The target is a DUF427 domain-containing protein from Didymodactylos carnosus.

Target sequence: MDCKQGLLFISALLMAAYCYPQKKNQQFQDETTDKIIPSSKEWKATWNNQIIARSKNTIIVEGNTYFPPESVQMEYLKSTDYHTTCKWKGVASYYSLIVDDKENENAAWYYPEPKPEATIIKHYVAFYKGISVEEEN

Starting minibinder, 92 residues: NEDEESRKIKIEAFRIFVDHVEIDDEDEEILEFLDENRDPLTSLALSTIKYSKDEDLRNKAEDVLIFMIDKDDDPDYKNYAEKKLEEVLKER

Structure prediction before any mutation:
């Protein structure tokens, strides 16, 4: 008996349960399938009481706000040798943030050489690890 | 935006998953399965943590989700999933 048959059954079960709400709302998948959404709203990234980035030209990717590099206060950022790989965006490079002698290690990422699907966010910077990213009105 | 029927379906599917699949950090086939089913499993685990009345199942869902977050290299997923887990734990 091939144990892969059991895993295939479980995979189908998980997908069916996951898709059930979407099937009840036939337009749901079309409204939520865009991976990359440009935003005209102003966004701000703040850490340790400093504005790290602010822009009306951000791009939302998978729920994360990506800031154009010209909007980022690079004096607070230090390049690191840490890298990770996303299957469709490519290799992410990282910055640490340094503000008032406090360091947030590898708290920002960007794609210097993105794969074709992610070309629009080339060099755009996203933040995590306690950095506040908020839409402004 | 989850109705009661969707919650029940997700919780029962997650229960079947944990009853039949054992998480093993050294089993490449299991690790590949988790990676291929990342988004469904994340959604089902979050619904289970938030809505299941079974404490053991909620604890298993949290453990599975934490394991998947720790193993994934994609910062978009890690940031998204960590935020959702924190939100669900606060609301419970």
């Amino acid at each position: 008996m091939d144990c892969k048959q059991g895993l295939l059954f479980i995979s189908a079960l998980l997908m069916a349960a996951y898709c059930y709400p979407q099937k009840k709302n036939q337009q749901f998948q079309d409204e939520t399938t865009d991976k990359i959404i440009p935003s005209s709203k102003e966004w701000k990234a703040t850490w340790n009481n400093q504005i790290i980035a602010r822009s009306k030209n951000t791009i939302i990717v998978e729920g994360n706000t990506y800031f154009p590099p010209e909007s980022v206060q690079m004096e607070y950022l230090k390049s690191t040798d840490y890298h990770t790989t996303c299957k469709w965006k490519g290799v992410a490079s990282y910055y640490s943030l340094i503000v008032d002698d406090k360091e947030n290690e590898n708290a920002a990422w960007y794609y210097p050489e993105p794969k074709p699907e992610a070309t629009i966010i080339k060099h755009y910077v996203a933040f995590y690890k306690g950095i506040s990213v908020e839409e402004e009105n | 935006n989850e109705d009661e029927e969707s919650r029940k379906i997700k919780i029962e599917a997650f229960r079947i998953f944990v009853d039949h699949v054992e998480i093993d950090d050294e089993d490449e086939e299991i690790l590949e399965f988790l990676d291929e089913n990342r988004d469904p499993l994340t959604s089902l685990a979050l619904s289970t943590i938030k809505y299941s009345k079974d404490e053991d199942l909620r604890n298993k869902a949290e453990d599975v989700l934490i394991f998947m977050i720790d193993k994934d290299d994609d910062p978009d997923y890690k940031n998204y999933a960590e935020k959702k887990l924190e939100e669900v734990l606060k609301e419970r």

All structures here were modeled rather than measured, so every effect on binding is a prediction.

## Round 1: S6A, S43A and Y77F

Substituting S6A, S43A and Y77F together gave a predicted gain. In the binder's first helix, S6 had only grazed target Y20 and P21, whereas alanine settled against Y20. Position 43, in the second helix, rested on target Y18 both before and after. Position 77, in the fourth helix, made no lasting target contact as either tyrosine or phenylalanine.

Each substitution removed a hydroxyl group. Alanine favors helices more than serine does and offers a nonpolar surface to an aromatic ring, which may have suited the two target tyrosines. The individual contributions could not be separated, and all three substitutions went into the template, the best design so far and the basis for the next round.

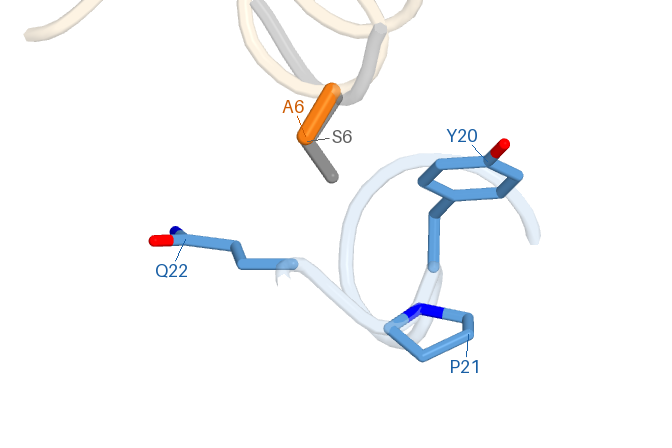
Binder substitution S6A near target Y20, P21 and Q22, with the old side chain in gray, the new one in orange and target residues in blue. Here and below, any dashes link polar atoms that lie close in one sampled model; a bond that most other predictions lack is treated as absent in the text.

## Round 2: F17Y, F33L and N79Q

The combination of F17Y, F33L and N79Q was computed to be unfavorable. Tyrosine at binder position 17 kept the phenylalanine's contacts with target I10 and L14. In the second helix, F33 had spanned target L7, I10, S11 and L14, but the smaller leucine reached only I10 and S11. Glutamine at 79 preserved the hydrogen bonds to target N64 and the backbone of F127 and K129, while losing touch with W109.

Elsewhere, binder K10 gained hydrogen bonds to the target backbone, but binder E5 and I30 lost their packing against target Y20 and L7, respectively. Thinner coverage of nonpolar surface was a plausible cause of the loss, though no one substitution could be blamed. The template stayed as it was.

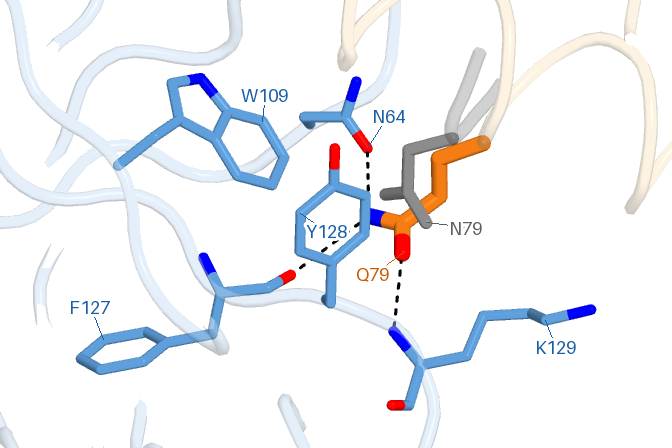
Binder substitution N79Q among target N64, W109, F127, Y128 and K129.

## Round 3: A6R, K10E and D39Y

A large predicted loss followed from A6R, K10E and D39Y, and the set was dropped. Arginine at binder position 6 still lay against target Y20. Position 10, which had brushed target A17 and Q22 as lysine, brushed only A17 as glutamate. In the second helix, D39 had been marginally in contact with target Y18, and its tyrosine replacement leaned on target E62.

Binder E5 also lost its hydrogen bond and packing with target Y20, and binder F17 came away from target L14. Adding a bulky residue and reversing a charge one turn apart may have shifted the first helix, although the three substitutions were not tested separately.

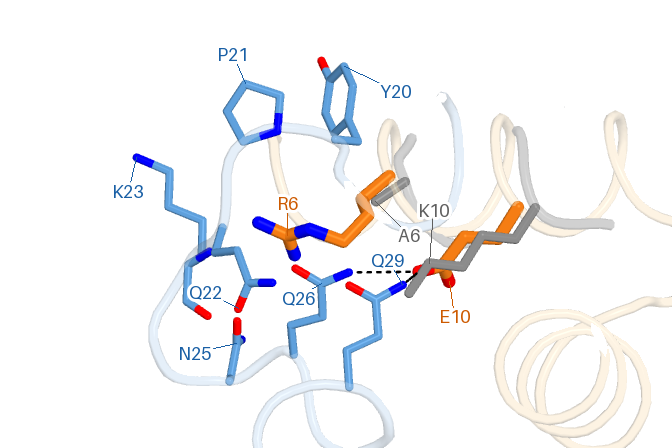
Binder substitutions A6R and K10E beside target Y20, P21, Q22, K23, N25, Q26 and Q29.

## Round 4: P40A

On its own, P40A was predicted to be harmful. The proline, in the binder's second helix, had nestled against target L14, M15 and Y18. Alanine kept L14 and Y18 but no longer reached M15. Proline is often unwelcome in helices, yet here its compact, nonpolar ring seemed to fill the space better than a methyl group could. The template kept P40.

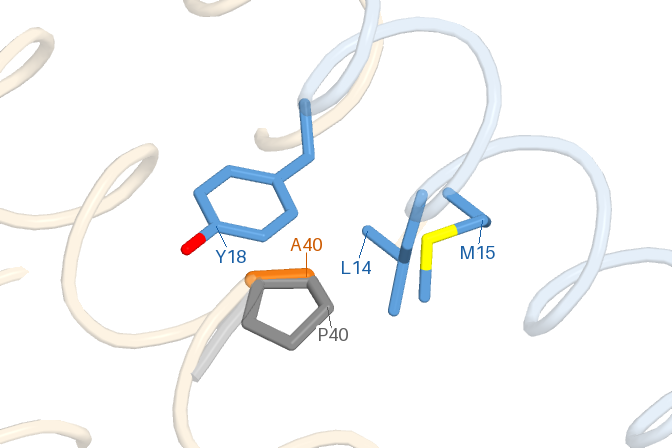
Binder substitution P40A facing target L14, M15 and Y18.

## Round 5: E29W

E29W produced a predicted loss and was not adopted. Glutamate at this position in the binder's second helix had packed against target L7, presumably through the nonpolar stem of its side chain. Tryptophan gave up that contact and only skimmed target K4. A new, distant hydrogen bond between binder D76 and target Y111 did not compensate. A large hydrophobic ring apparently offered little when it failed to land on the neighboring leucine.

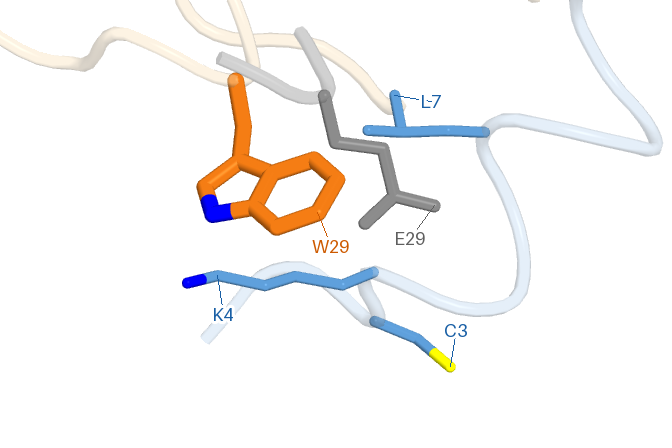
Binder substitution E29W near target C3, K4 and L7.

## Round 6: N79I

The substitution N79I was computed to be strongly unfavorable. From the binder's fourth helix, N79 had hydrogen-bonded to target N64 and the backbone of F127 and K129, while resting against W109 and Y128. Isoleucine made packing contacts with N64, W109 and Y128, but its side chain could form no hydrogen bonds. Binder D73 also lost its backbone hydrogen bond to target T84.

Despite the aromatic neighbors, this site appeared to need a polar group, probably because covering the target's backbone without supplying a bonding partner is costly. Asparagine stayed in the template.

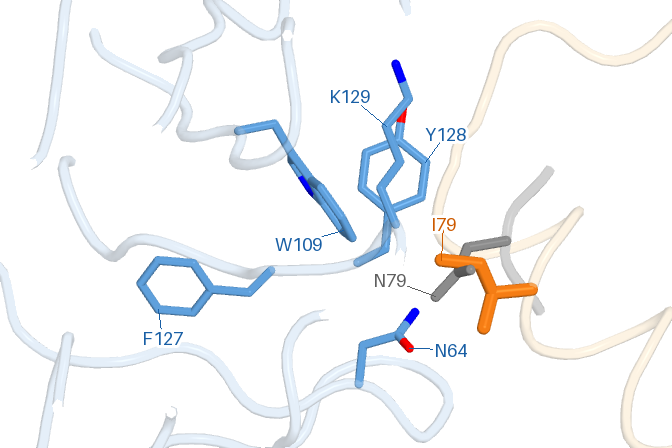
Binder substitution N79I surrounded by target N64, W109, F127, Y128 and K129.

## Round 7: D3L

Near the binder's N-terminus, D3L was predicted to be harmful. Aspartate had made glancing contact with target Q22 and K23, while leucine had no persistent target partner. The salt bridge between binder R38 and target E62 disappeared as well. The nearby target loop is polar and carries K23 and K24, so an acidic side chain plausibly suited it better than a hydrophobic one. D3 was retained.

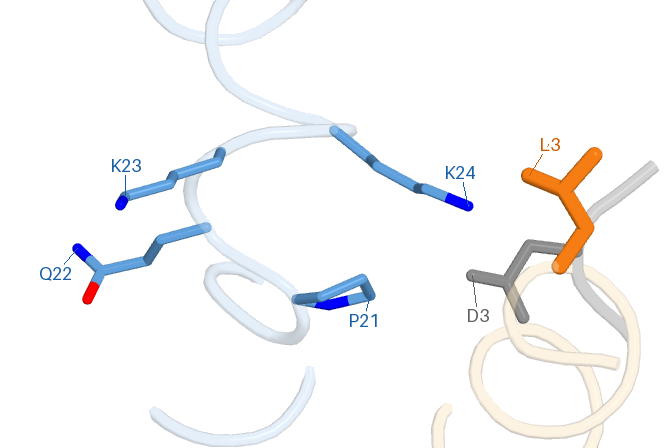
Binder substitution D3L next to target P21, Q22, K23 and K24.

## Round 8: H20W, D39M and E86D

Together, H20W, D39M and E86D brought a large predicted loss. Tryptophan at binder position 20 made fuller contact with target I10 than histidine had, and methionine at 39 exchanged a faint contact with target Y18 for packing against T32. In the fourth helix, shortening E86 to aspartate broke its salt bridge with target K129. Binder P40 also lost contact with target M15.

Aspartate has the same charge as glutamate but less reach, so the missing salt bridge was one possible explanation. The two other substitutions could also have contributed, and none of the three was kept.

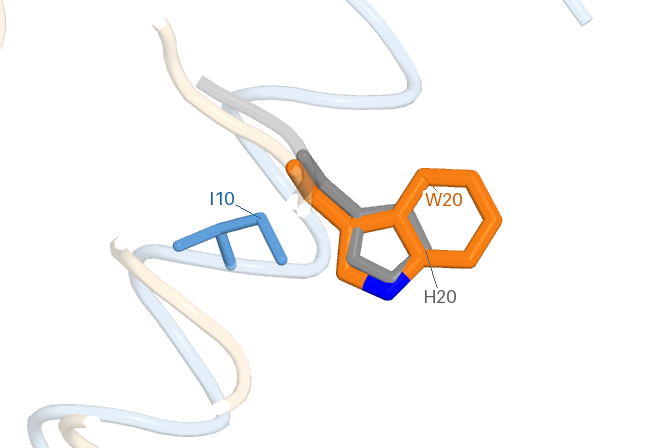
Binder substitution H20W beside target I10.

## Round 9: K83R

K83R was predicted to be helpful. Lysine at this position in the binder's fourth helix had found no stable partner on the target. Arginine formed hydrogen bonds with the backbone of target G63 and with N64. Its guanidinium group reaches farther and can donate hydrogen bonds in several directions, which likely explained the benefit of a swap that left the charge unchanged. Although binder E5 lost its packing against target Y20, this design became the template.

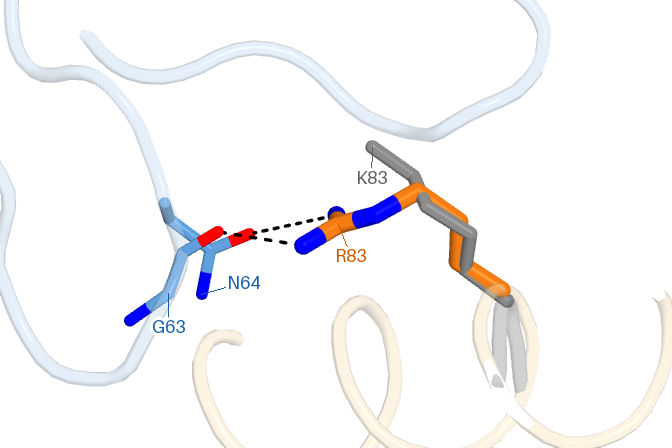
Binder substitution K83R near target G63 and N64.

## Round 10: K84I

At the neighboring position, K84I was computed to be favorable. Binder K84 had formed a salt bridge with target E31, and isoleucine traded it for packing against target Q27. Farther away, binder D3 came to rest against target Q22 and K23, and binder K10 gained a hydrogen bond to Q22. Meanwhile, binder R83 lost its hydrogen bond to target N64, and binder D76 lost its packing against target E62.

Salt bridges exposed to water often contribute little, so the new packing and closer engagement of the first helix may have outweighed what was given up. I84 joined the template.

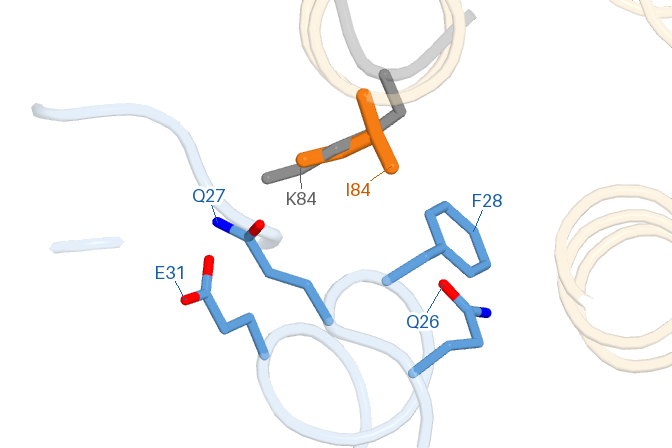
Binder substitution K84I near target Q26, Q27, F28 and E31.

## Round 11: D72S

For D72S, in the loop before the binder's fourth helix, the result was a predicted loss. Neither aspartate nor serine held a steady contact with the target, so local contacts did not explain it. At a distance, binder D3 lost its packing on target Q22 and its hydrogen bond to the K24 backbone, and binder K10 lost its bond to target Q29. Binder D76 moved back against the like-charged target E62. The effect may have been indirect, and the template kept D72.

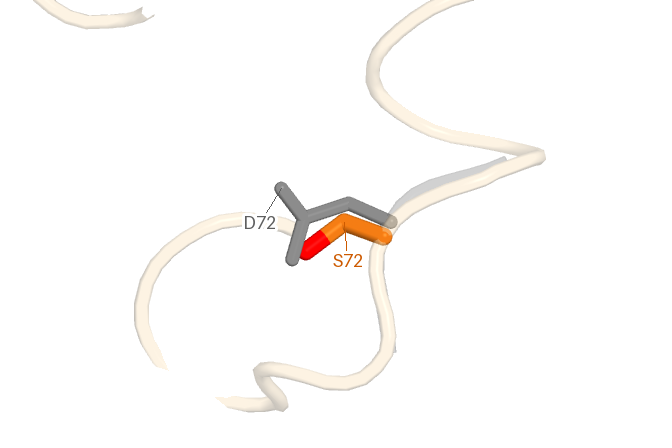
Binder substitution D72S, with no target residue close enough to be drawn.

## Round 12: L46Y

L46Y was predicted to be very harmful and was discarded. Leucine in the binder's second helix had fitted against target Q26 and F28, whereas tyrosine maintained no target contact. Binder R83 regained its hydrogen bond to target N64, but binder D3 lost its bond to the target K24 backbone, and binder K10 lost contact with target A17 and Q29. The longer, rigid ring probably could not fit where leucine had sat, even with an aromatic partner nearby.

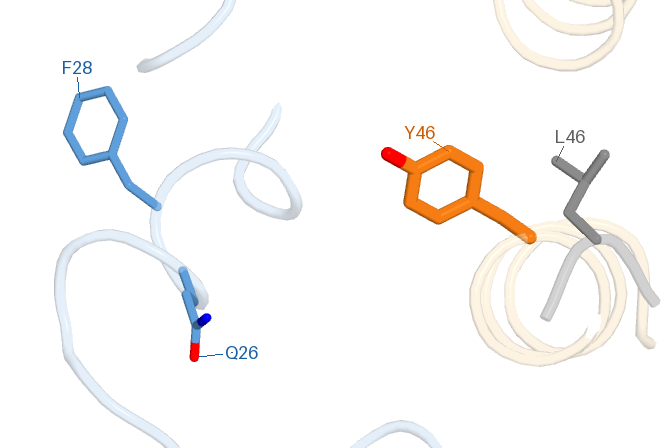
Binder substitution L46Y near target Q26 and F28.

## Round 13: I9V

Trimming the first helix's isoleucine with I9V was predicted to be harmless, with no clear benefit. Valine touched target A17 and Y20 just as isoleucine had. Both side chains are branched and nonpolar, and the extra carbon seemed to matter little. The template remained unchanged.

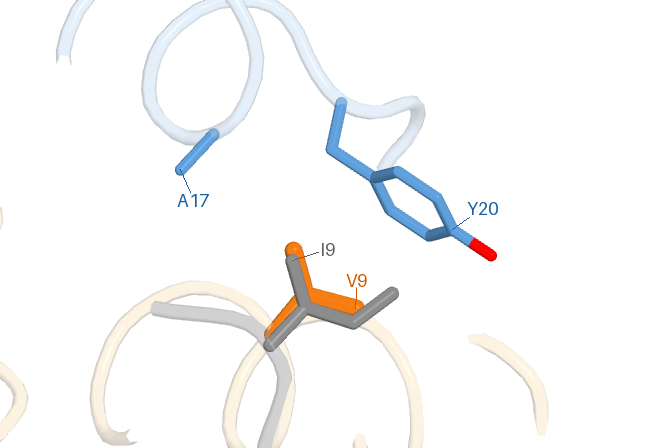
Binder substitution I9V against target A17 and Y20.

## Round 14: H20T

H20T was computed to be roughly neutral and was not carried forward. At the end of the binder's first helix, histidine had only just reached target I10, while threonine packed against it. The firmer contact brought no evident advantage, suggesting that this position added little to an area already covered by binder F17, V21 and F33.

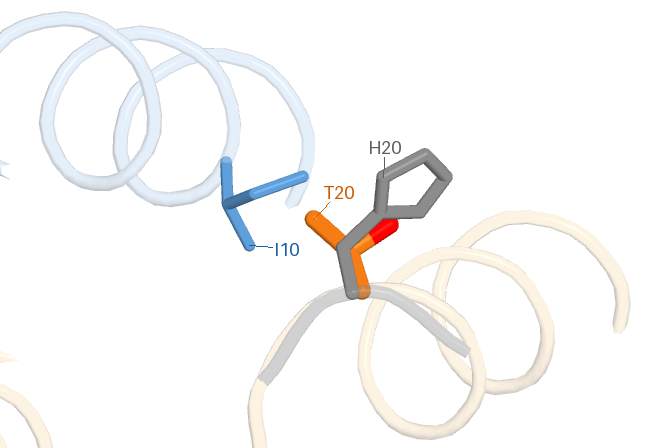
Binder substitution H20T beside target I10.

## Round 15: F67I

With F67I, the prediction was essentially unchanged. This position in the binder's third helix had no sustained target contact before or after. The binder apparently tolerated one hydrophobic residue in place of another away from the interface, and the template kept F67.

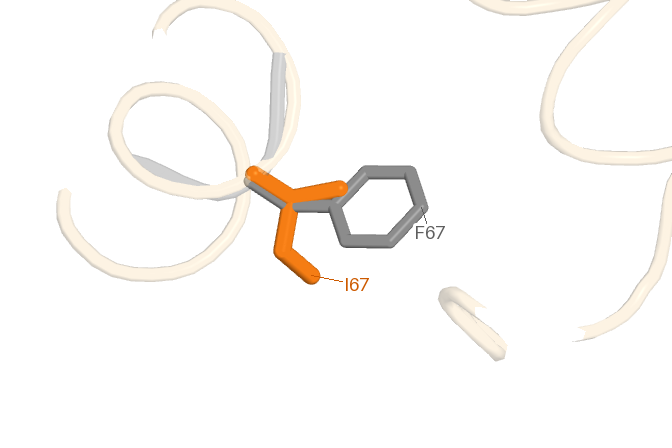
Binder substitution F67I, with no target residue near enough to show.

## Round 16: S47T

The substitution S47T led to a predicted loss. Serine in the binder's second helix had made no regular target contact, and threonine only brushed target F28. Binder I9 and K10 both lost their packing against target A17, and K10 exchanged its hydrogen bond to target Q22 for bonds to the backbone of A17, Y18 and Y20. The added methyl group may have disturbed how the helices sat on the target, and threonine is also a poor helix former. S47 stayed.

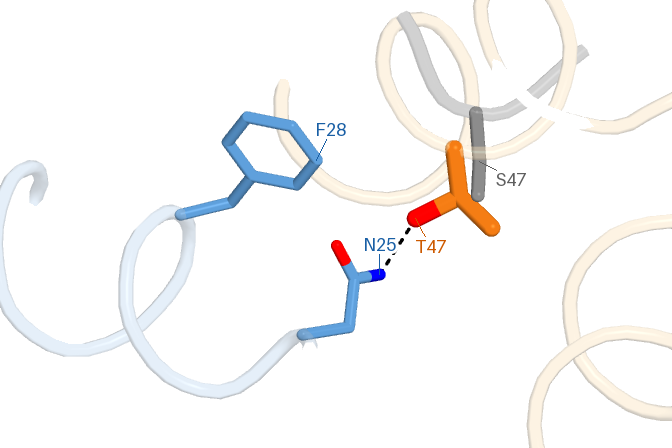
Binder substitution S47T near target N25 and F28.

## The resulting design

The best design was the template from round 10, carrying S6A, S43A, Y77F, K83R and K84I. It showed a large predicted gain over the starting binder, and its interface was modeled with confidence.

Final sequence: NEDEEARKIKIEAFRIFVDHVEIDDEDEEILEFLDENRDPLTALALSTIKYSKDEDLRNKAEDVLIFMIDKDDDPDFKNYAERILEEVLKER

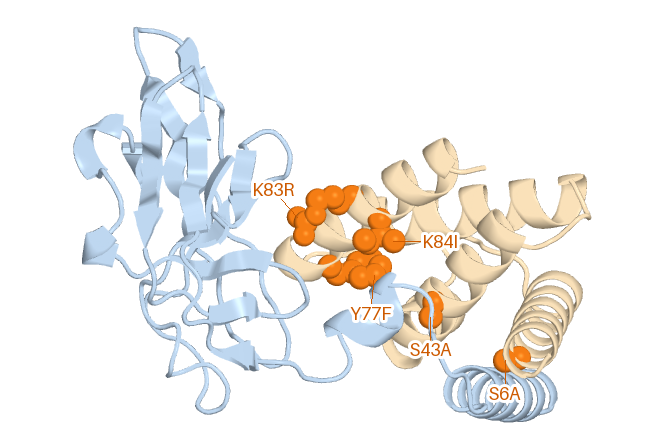
The whole final complex, with the target in pale blue, the binder in pale orange and the side chains that differ from the start as orange spheres.

## What this target wants from a binder

The predictions favored close-fitting, mostly nonpolar side chains along the target helix bearing L7, I10, L13, L14, A17 and Y18. Binder F17, F33, P40 and L44 covered much of this surface, with alanines at 6 and 43 against target Y20 and Y18. Position 40 preferred proline to alanine, while 9 accepted valine and 20 accepted threonine. Around target Q26, Q27 and F28, the models favored leucine at binder position 46 and isoleucine at 84.

Elsewhere, they favored well-placed polar groups: binder N79 bonding to target N64 and the F127 and K129 backbone, R83 reaching the target G63 backbone, and D3 beside the target's lysine-bearing loop. The best model also paired binder D35 with target K87, binder D74 and D76 with target K89, and binder E86 with target K129, although these salt bridges were not tested individually.

The predictions argued against hydrophobic replacements at binder positions 3 and 79, bulky aromatics at 29 and 46, and even the modest changes D72S and S47T. Overall, they favored side chains that matched the available space and preserved hydrogen bonds to the target backbone.